The target is a protein from Actinomycetota that contains a PI3K/PI4K catalytic domain, and the sequence here may cover just one domain of it. The binder is a 69-residue minibinder.

Target sequence: MTAPTPPFSRELDLLANGELGIVAQLVESSNIGFVLDATCGEEYGWAVYKPETGERPLHDFPPGLHAREEAAFLLSGYLGWRIVPPTVTRYDGPFGVGSLQWYVENDGMHYFPLLETRPDLHEQFRRMAVFDILTNNTDRKSGHVLLDADDHVWGIDHGLCFSAGPKLRTVIWDFAGEEIDGSLLAAVEPLMREVPDDVAALLDAEEVEALRRRASRLVRLPYFPHPRSHYHYPWPLI

Starting binder: MKVIFKSKEEALVHFRFLLREMEKGRITVYDGDSGKELTLDELKQRIKKVENNPKFDPYVLDIDFEFPD

The site is made mostly of loops. Its core is the target's C-terminal stretch from Pro227 to Ile238, which offers aromatic and aliphatic side chains such as Tyr233, Trp235 and Leu237. The target's His110, Phe112 and acidic Asp174 complete the surface. The binder meets it with its first helix, the loop that follows, its first and third strands, and its tail.

All structures and all changes in binding described here are computed, and none has been checked by experiment. Each step is compared with the parent sequence, meaning the best design up to that point.

## Step 1: Lys24 in the first helix

K24A ranks about level with the parent sequence and is not kept. The binder's Lys24 forms a salt bridge with the target's Asp174, while alanine makes no lasting contact. Elsewhere, the binder's Phe65 picks up the target's Tyr233. The lysine may be dispensable because the binder's Arg26 also pairs with Asp174.

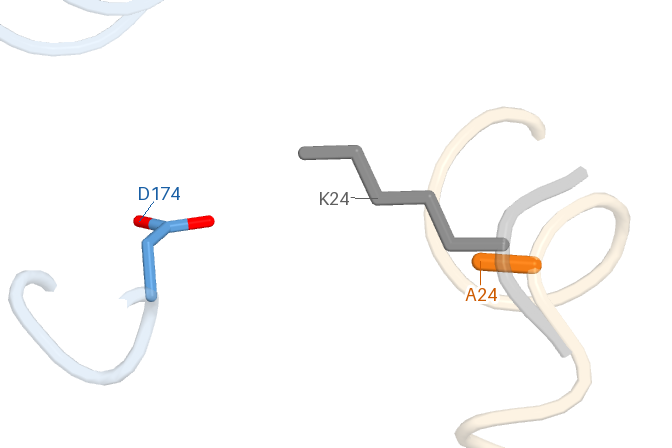
K24A beside the target's Asp174, with the old side chain in gray, the new one in orange and target residues in blue. Here and below, any dashes link polar atoms that lie close in one sampled model; the discussion ignores those that don't recur across predictions.

## Step 2: His14 in the first helix

H14F is predicted to diminish binding sharply and is dropped. The binder's His14 rests against the target's Trp235, Pro236 and Leu237, and hydrogen-bonds to the Leu237 backbone. With phenylalanine, the binder cannot be placed reliably, so there are no new contacts to inspect. Phenylalanine is larger and has no ring nitrogen for that hydrogen bond, and either difference could be responsible.

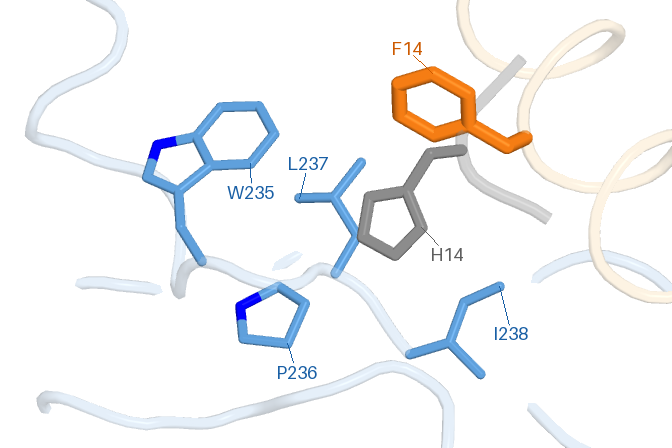
H14F with the target's Trp235, Pro236, Leu237 and Ile238.

## Step 3: Arg26 in the loop after the helix

R26S underperforms in silico, so arginine stays. The binder's Arg26 makes a salt bridge to the target's Asp174, and the short, neutral serine has no consistent contact with the target. Taken with step 1, this suggests that Arg26 is a more valuable partner for the aspartate than Lys24.

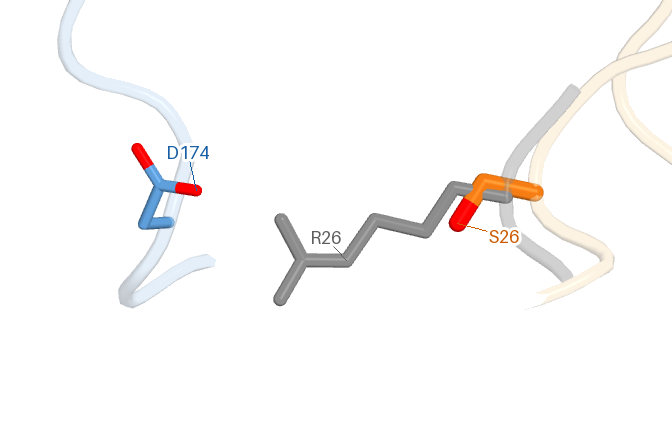
R26S next to the target's Asp174.

## Step 4: Lys6 in the loop before the helix

K6Q is superior by the score and becomes the parent sequence. Neither lysine nor glutamine at this binder position touches the target consistently, so the contacts do not explain the gain.

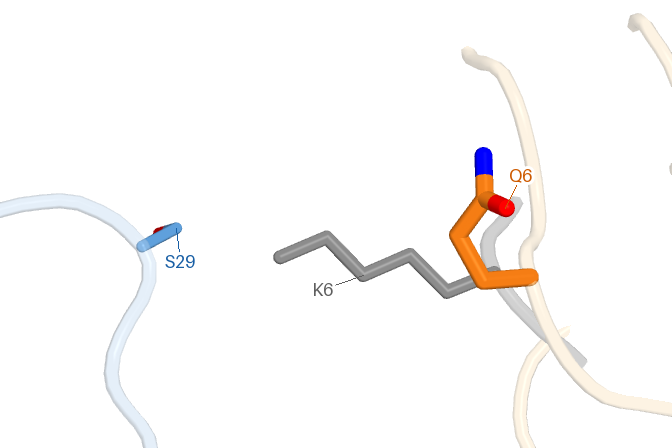
K6Q with the target's Ser29.

## Step 5: Tyrosine at position 14

H14Y ranks far lower than the new parent sequence and is discarded. The binder's His14 has its hydrogen bond to the target's Leu237 backbone and its contacts along Trp235 to Leu237, whereas the tyrosine variant gives no dependable model of the complex. Tyrosine can hydrogen-bond, but its hydroxyl lies much farther out than histidine's nitrogens. The position probably needs both a compact ring and a polar atom at the right distance.

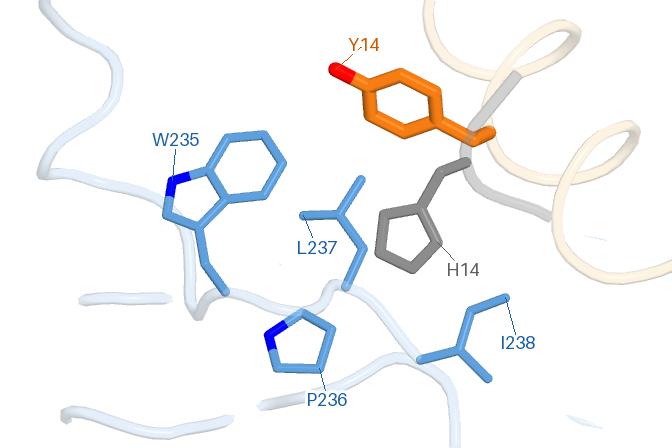
H14Y alongside the target's Trp235 through Ile238.

## Step 6: Arg20 in the first helix

R20K underperforms by a wide margin in silico and is not carried forward. In the parent sequence, the binder's Arg20 forms a salt bridge with the target's Glu116. With lysine, the binder's placement becomes uncertain. Since the charge is unchanged, the likely loss is arginine's reach or its flat guanidinium group, which can donate hydrogen bonds in several directions.

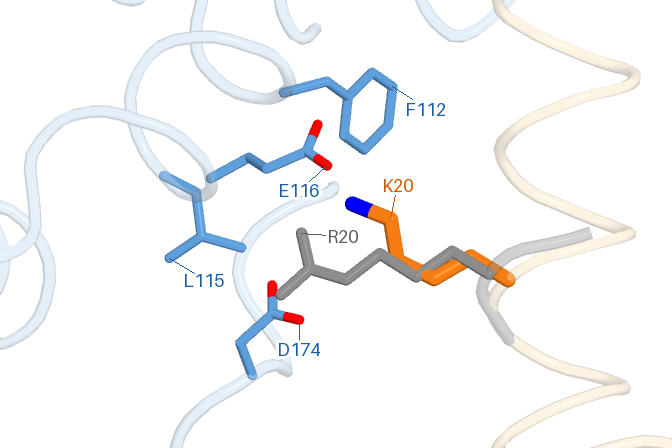
R20K with the target's Phe112, Leu115, Glu116 and Asp174.

## Step 7: Tryptophan at position 26

R26W is far inferior by the score and is set aside. The binder's Arg26 pairs with the target's Asp174, and no trustworthy bound arrangement emerges once tryptophan replaces it. A bulky, neutral ring cannot form that salt bridge, so this agrees with the serine result in suggesting that the charge matters.

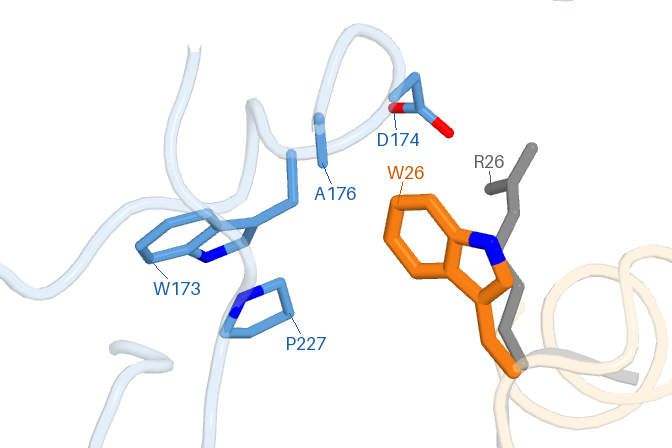
R26W near the target's Trp173, Asp174, Ala176 and Pro227.

## Step 8: Phe65 and Phe67 near the C-terminus

Together, F65L and F67Y are predicted to boost binding, and both enter the parent sequence. In the binder's third strand, Phe65 touches the target's His230 and Trp235, while the smaller Leu65 keeps only Trp235. In the tail, Tyr67 retains Phe67's contacts with the target's Pro227, Arg228, Ser229 and Tyr233, and adds His230.

The His230 contact thus passes from one binder position to the other. This step alone cannot say which substitution deserves the credit.

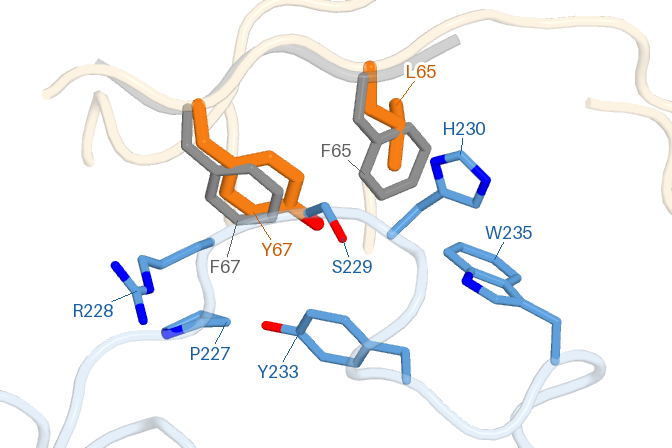
F65L and F67Y against the target's Pro227 through His230, Tyr233 and Trp235.

## Step 9: Tyr67 in the tail

Y67F outperforms the parent sequence in silico and is adopted. The restored Phe67 touches the same target residues as the tyrosine, including His230, so the hydroxyl appears to add nothing useful. Elsewhere, the binder's Phe17 loses a contact with the target's Trp235.

The design now differs from the step 4 sequence only by F65L and ranks above it, which isolates leucine as the helpful substitution. One plausible reading is that a smaller residue at 65 lets the ring at 67 settle against His230.

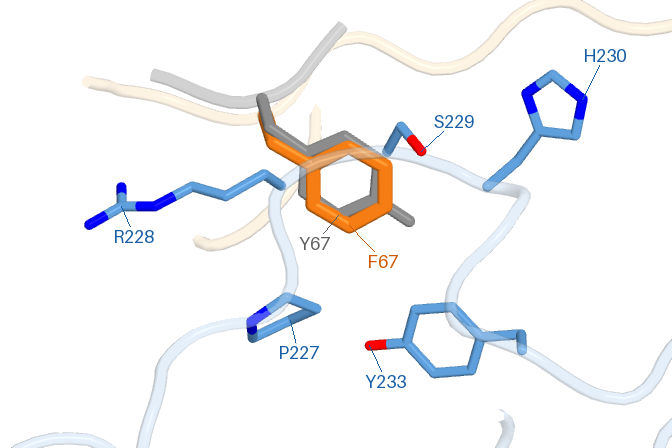
Y67F with the target's Pro227, Arg228, Ser229, His230 and Tyr233.

## Step 10: Position 14 in the Leu65 background

H14Y, now made alongside Leu65, is predicted to diminish binding greatly, and histidine is retained. As in step 5, the binder's His14 hydrogen-bonds to the target's Leu237 backbone and lies against Trp235 and Pro236, while the tyrosine version cannot be positioned with confidence. The change in the third strand does not appear to make this spot more tolerant.

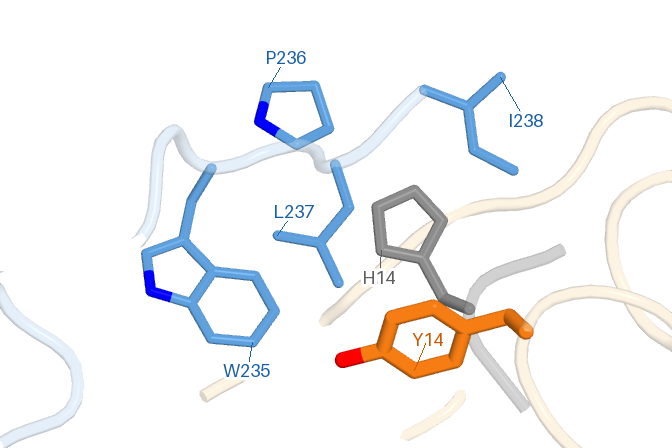
H14Y beside the target's Trp235, Pro236, Leu237 and Ile238.

## Step 11: Asp69 at the C-terminus

D69Q leaves the ranking essentially unchanged, and the parent sequence stands. The binder's last residue only grazes the target's Arg228, whether it is aspartate or glutamine. Opposite charges might look useful here, but such a marginal contact at a chain end seems to contribute little.

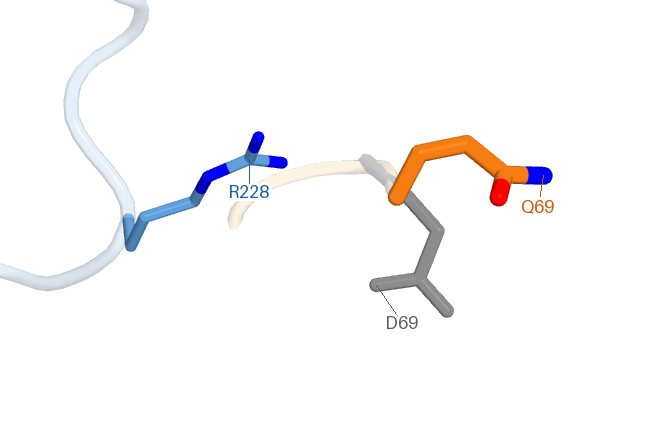
D69Q near the target's Arg228.

## Step 12: Val13 in the first helix

V13M ranks much lower and is rejected. The binder's Val13 nestles among the target's His110, Phe112 and Ile238. Methionine keeps His110 and Ile238 but loses Phe112, and the binder's His14 gains a contact with Ile238. The longer, flexible side chain presumably fits this space less well than compact valine and may nudge the helix.

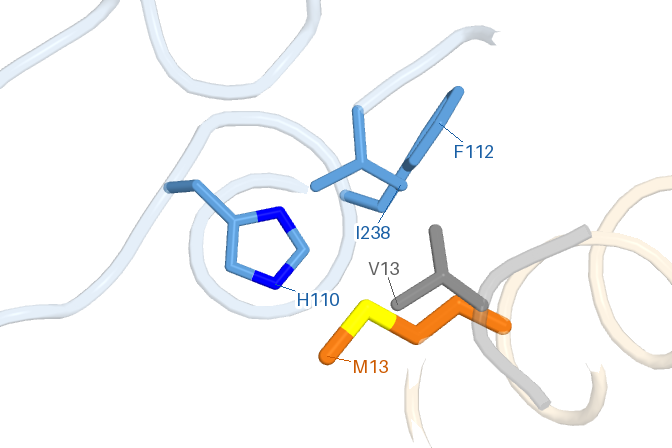
V13M among the target's His110, Phe112 and Ile238.

## Step 13: Positions 14 and 26 together

Combining H14Y with R26W gives a design that is far inferior by the score, and neither is kept. The pair removes the binder's His14 hydrogen bond to the target's Leu237 and its Arg26 salt bridge to Asp174, and the modelled complex is too uncertain to read. H14Y alone has a similarly large effect on this parent sequence, so tryptophan's share cannot be judged here.

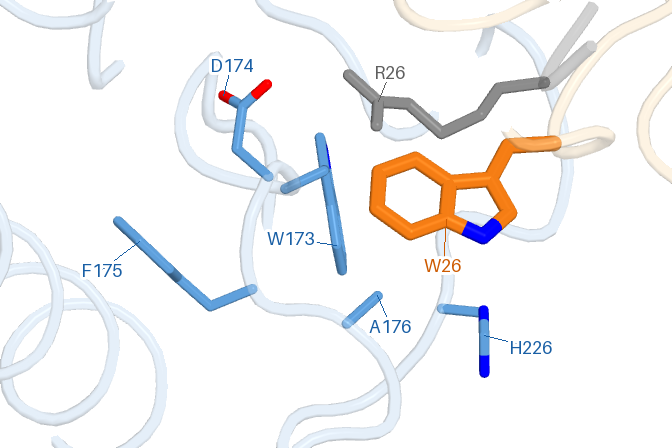
R26W with the target's Trp173, Asp174, Phe175, Ala176 and His226.

## Step 14: Position 26 in the Leu65 background

On its own, R26W ranks lower than the parent sequence and is not adopted. This time the complex can be interpreted: the binder's Trp26 leans against the target's Asp174 where arginine makes a salt bridge. The binder's Lys24 picks up a bridge to Asp174, and its Phe17 regains the target's Trp235. These contacts may soften the penalty relative to step 7, but they do not appear to replace the arginine.

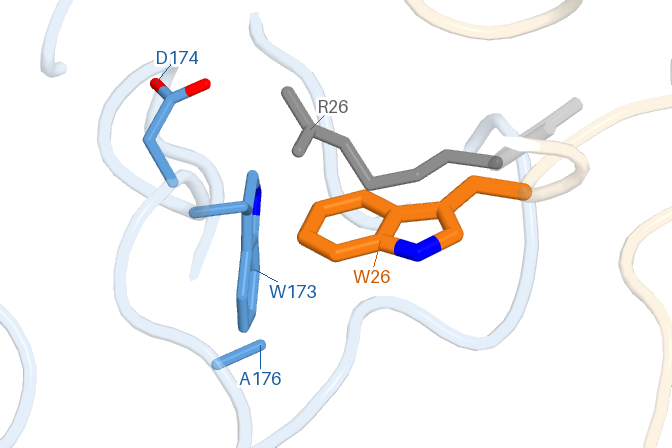
R26W beside the target's Trp173, Asp174 and Ala176.

## Step 15: Phe17 and Leu65

F17W with L65I underperforms heavily in silico, so both are left out. In the binder's helix, Trp17 keeps Phe17's contacts with the target's Phe112, Tyr233 and Leu237, and adds Trp235. Ile65 touches Trp235 just as leucine does. The binder's Glu9 also gains the target's Ile238, but its Val3 loses Trp235 and Pro236.

Crowding around Trp235 may be displacing the first strand, although the effect cannot be assigned to either substitution. New contacts in one place can come at a cost in another.

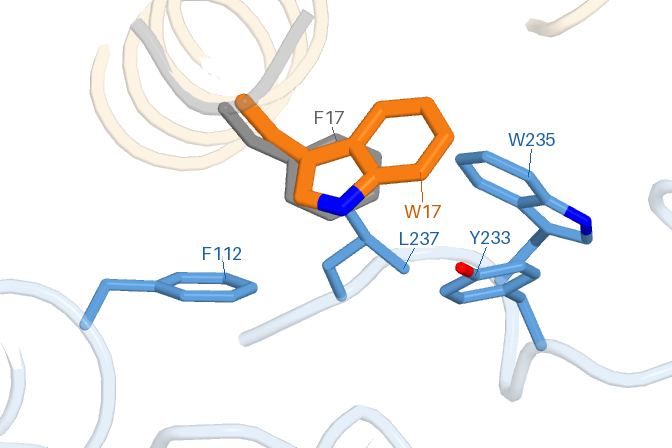
F17W with the target's Phe112, Tyr233, Trp235 and Leu237.

## Step 16: Isoleucine at position 17

F17I is predicted to diminish binding severely, and phenylalanine remains. The binder's Phe17 spans the target's Phe112, Tyr233 and Leu237, while the isoleucine variant yields no convincing placement. Hydrophobicity alone seems insufficient, perhaps because a shorter, branched side chain cannot fill the space between these residues as a flat ring does.

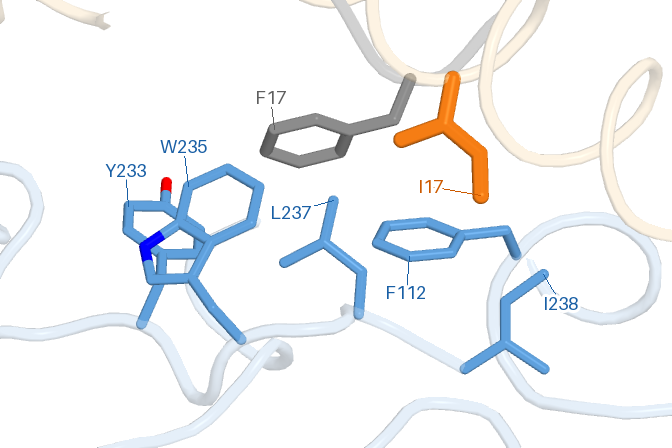
F17I with the target's Phe112, Tyr233, Trp235, Leu237 and Ile238.

## The resulting design

The best design overall comes from step 9 and differs from the start by K6Q and F65L. It ranks far higher than the starting binder, and its interface is predicted with confidence.

Final binder: MKVIFQSKEEALVHFRFLLREMEKGRITVYDGDSGKELTLDELKQRIKKVENNPKFDPYVLDIDLEFPD

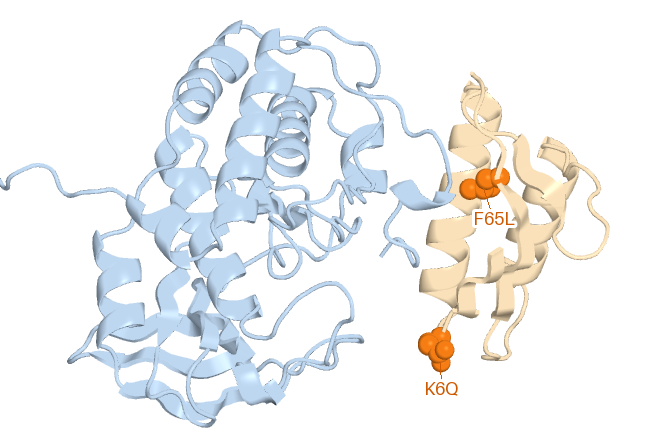
The whole final complex, with the target in pale blue, the binder in pale orange and the side chains that differ from the start as orange spheres.

## What this target wants from a binder

The predictions favor a closely fitted first helix. That means compact Val13 among the target's His110, Phe112 and Ile238, His14 hydrogen-bonded to the Leu237 backbone, and Phe17 against Phe112, Tyr233 and Leu237. Methionine at 13, larger rings at 14 and isoleucine at 17 are all best avoided.

For the target's acidic residues, the models favor two binder arginines. Arg20 bridges Glu116 and Asp174 in the final complex, and Arg26 also pairs with Asp174. Lysine is a poor stand-in at 20, as are serine and tryptophan at 26. The binder's Lys24 and Asp69 appear to matter little, and glutamine is preferred at 6 for reasons the contacts do not reveal.

Near the binder's C-terminus, the predictions favor leucine over phenylalanine at 65, against the target's Trp235. At 67 they favor phenylalanine over tyrosine, lying along the target's Pro227 to His230 and Tyr233.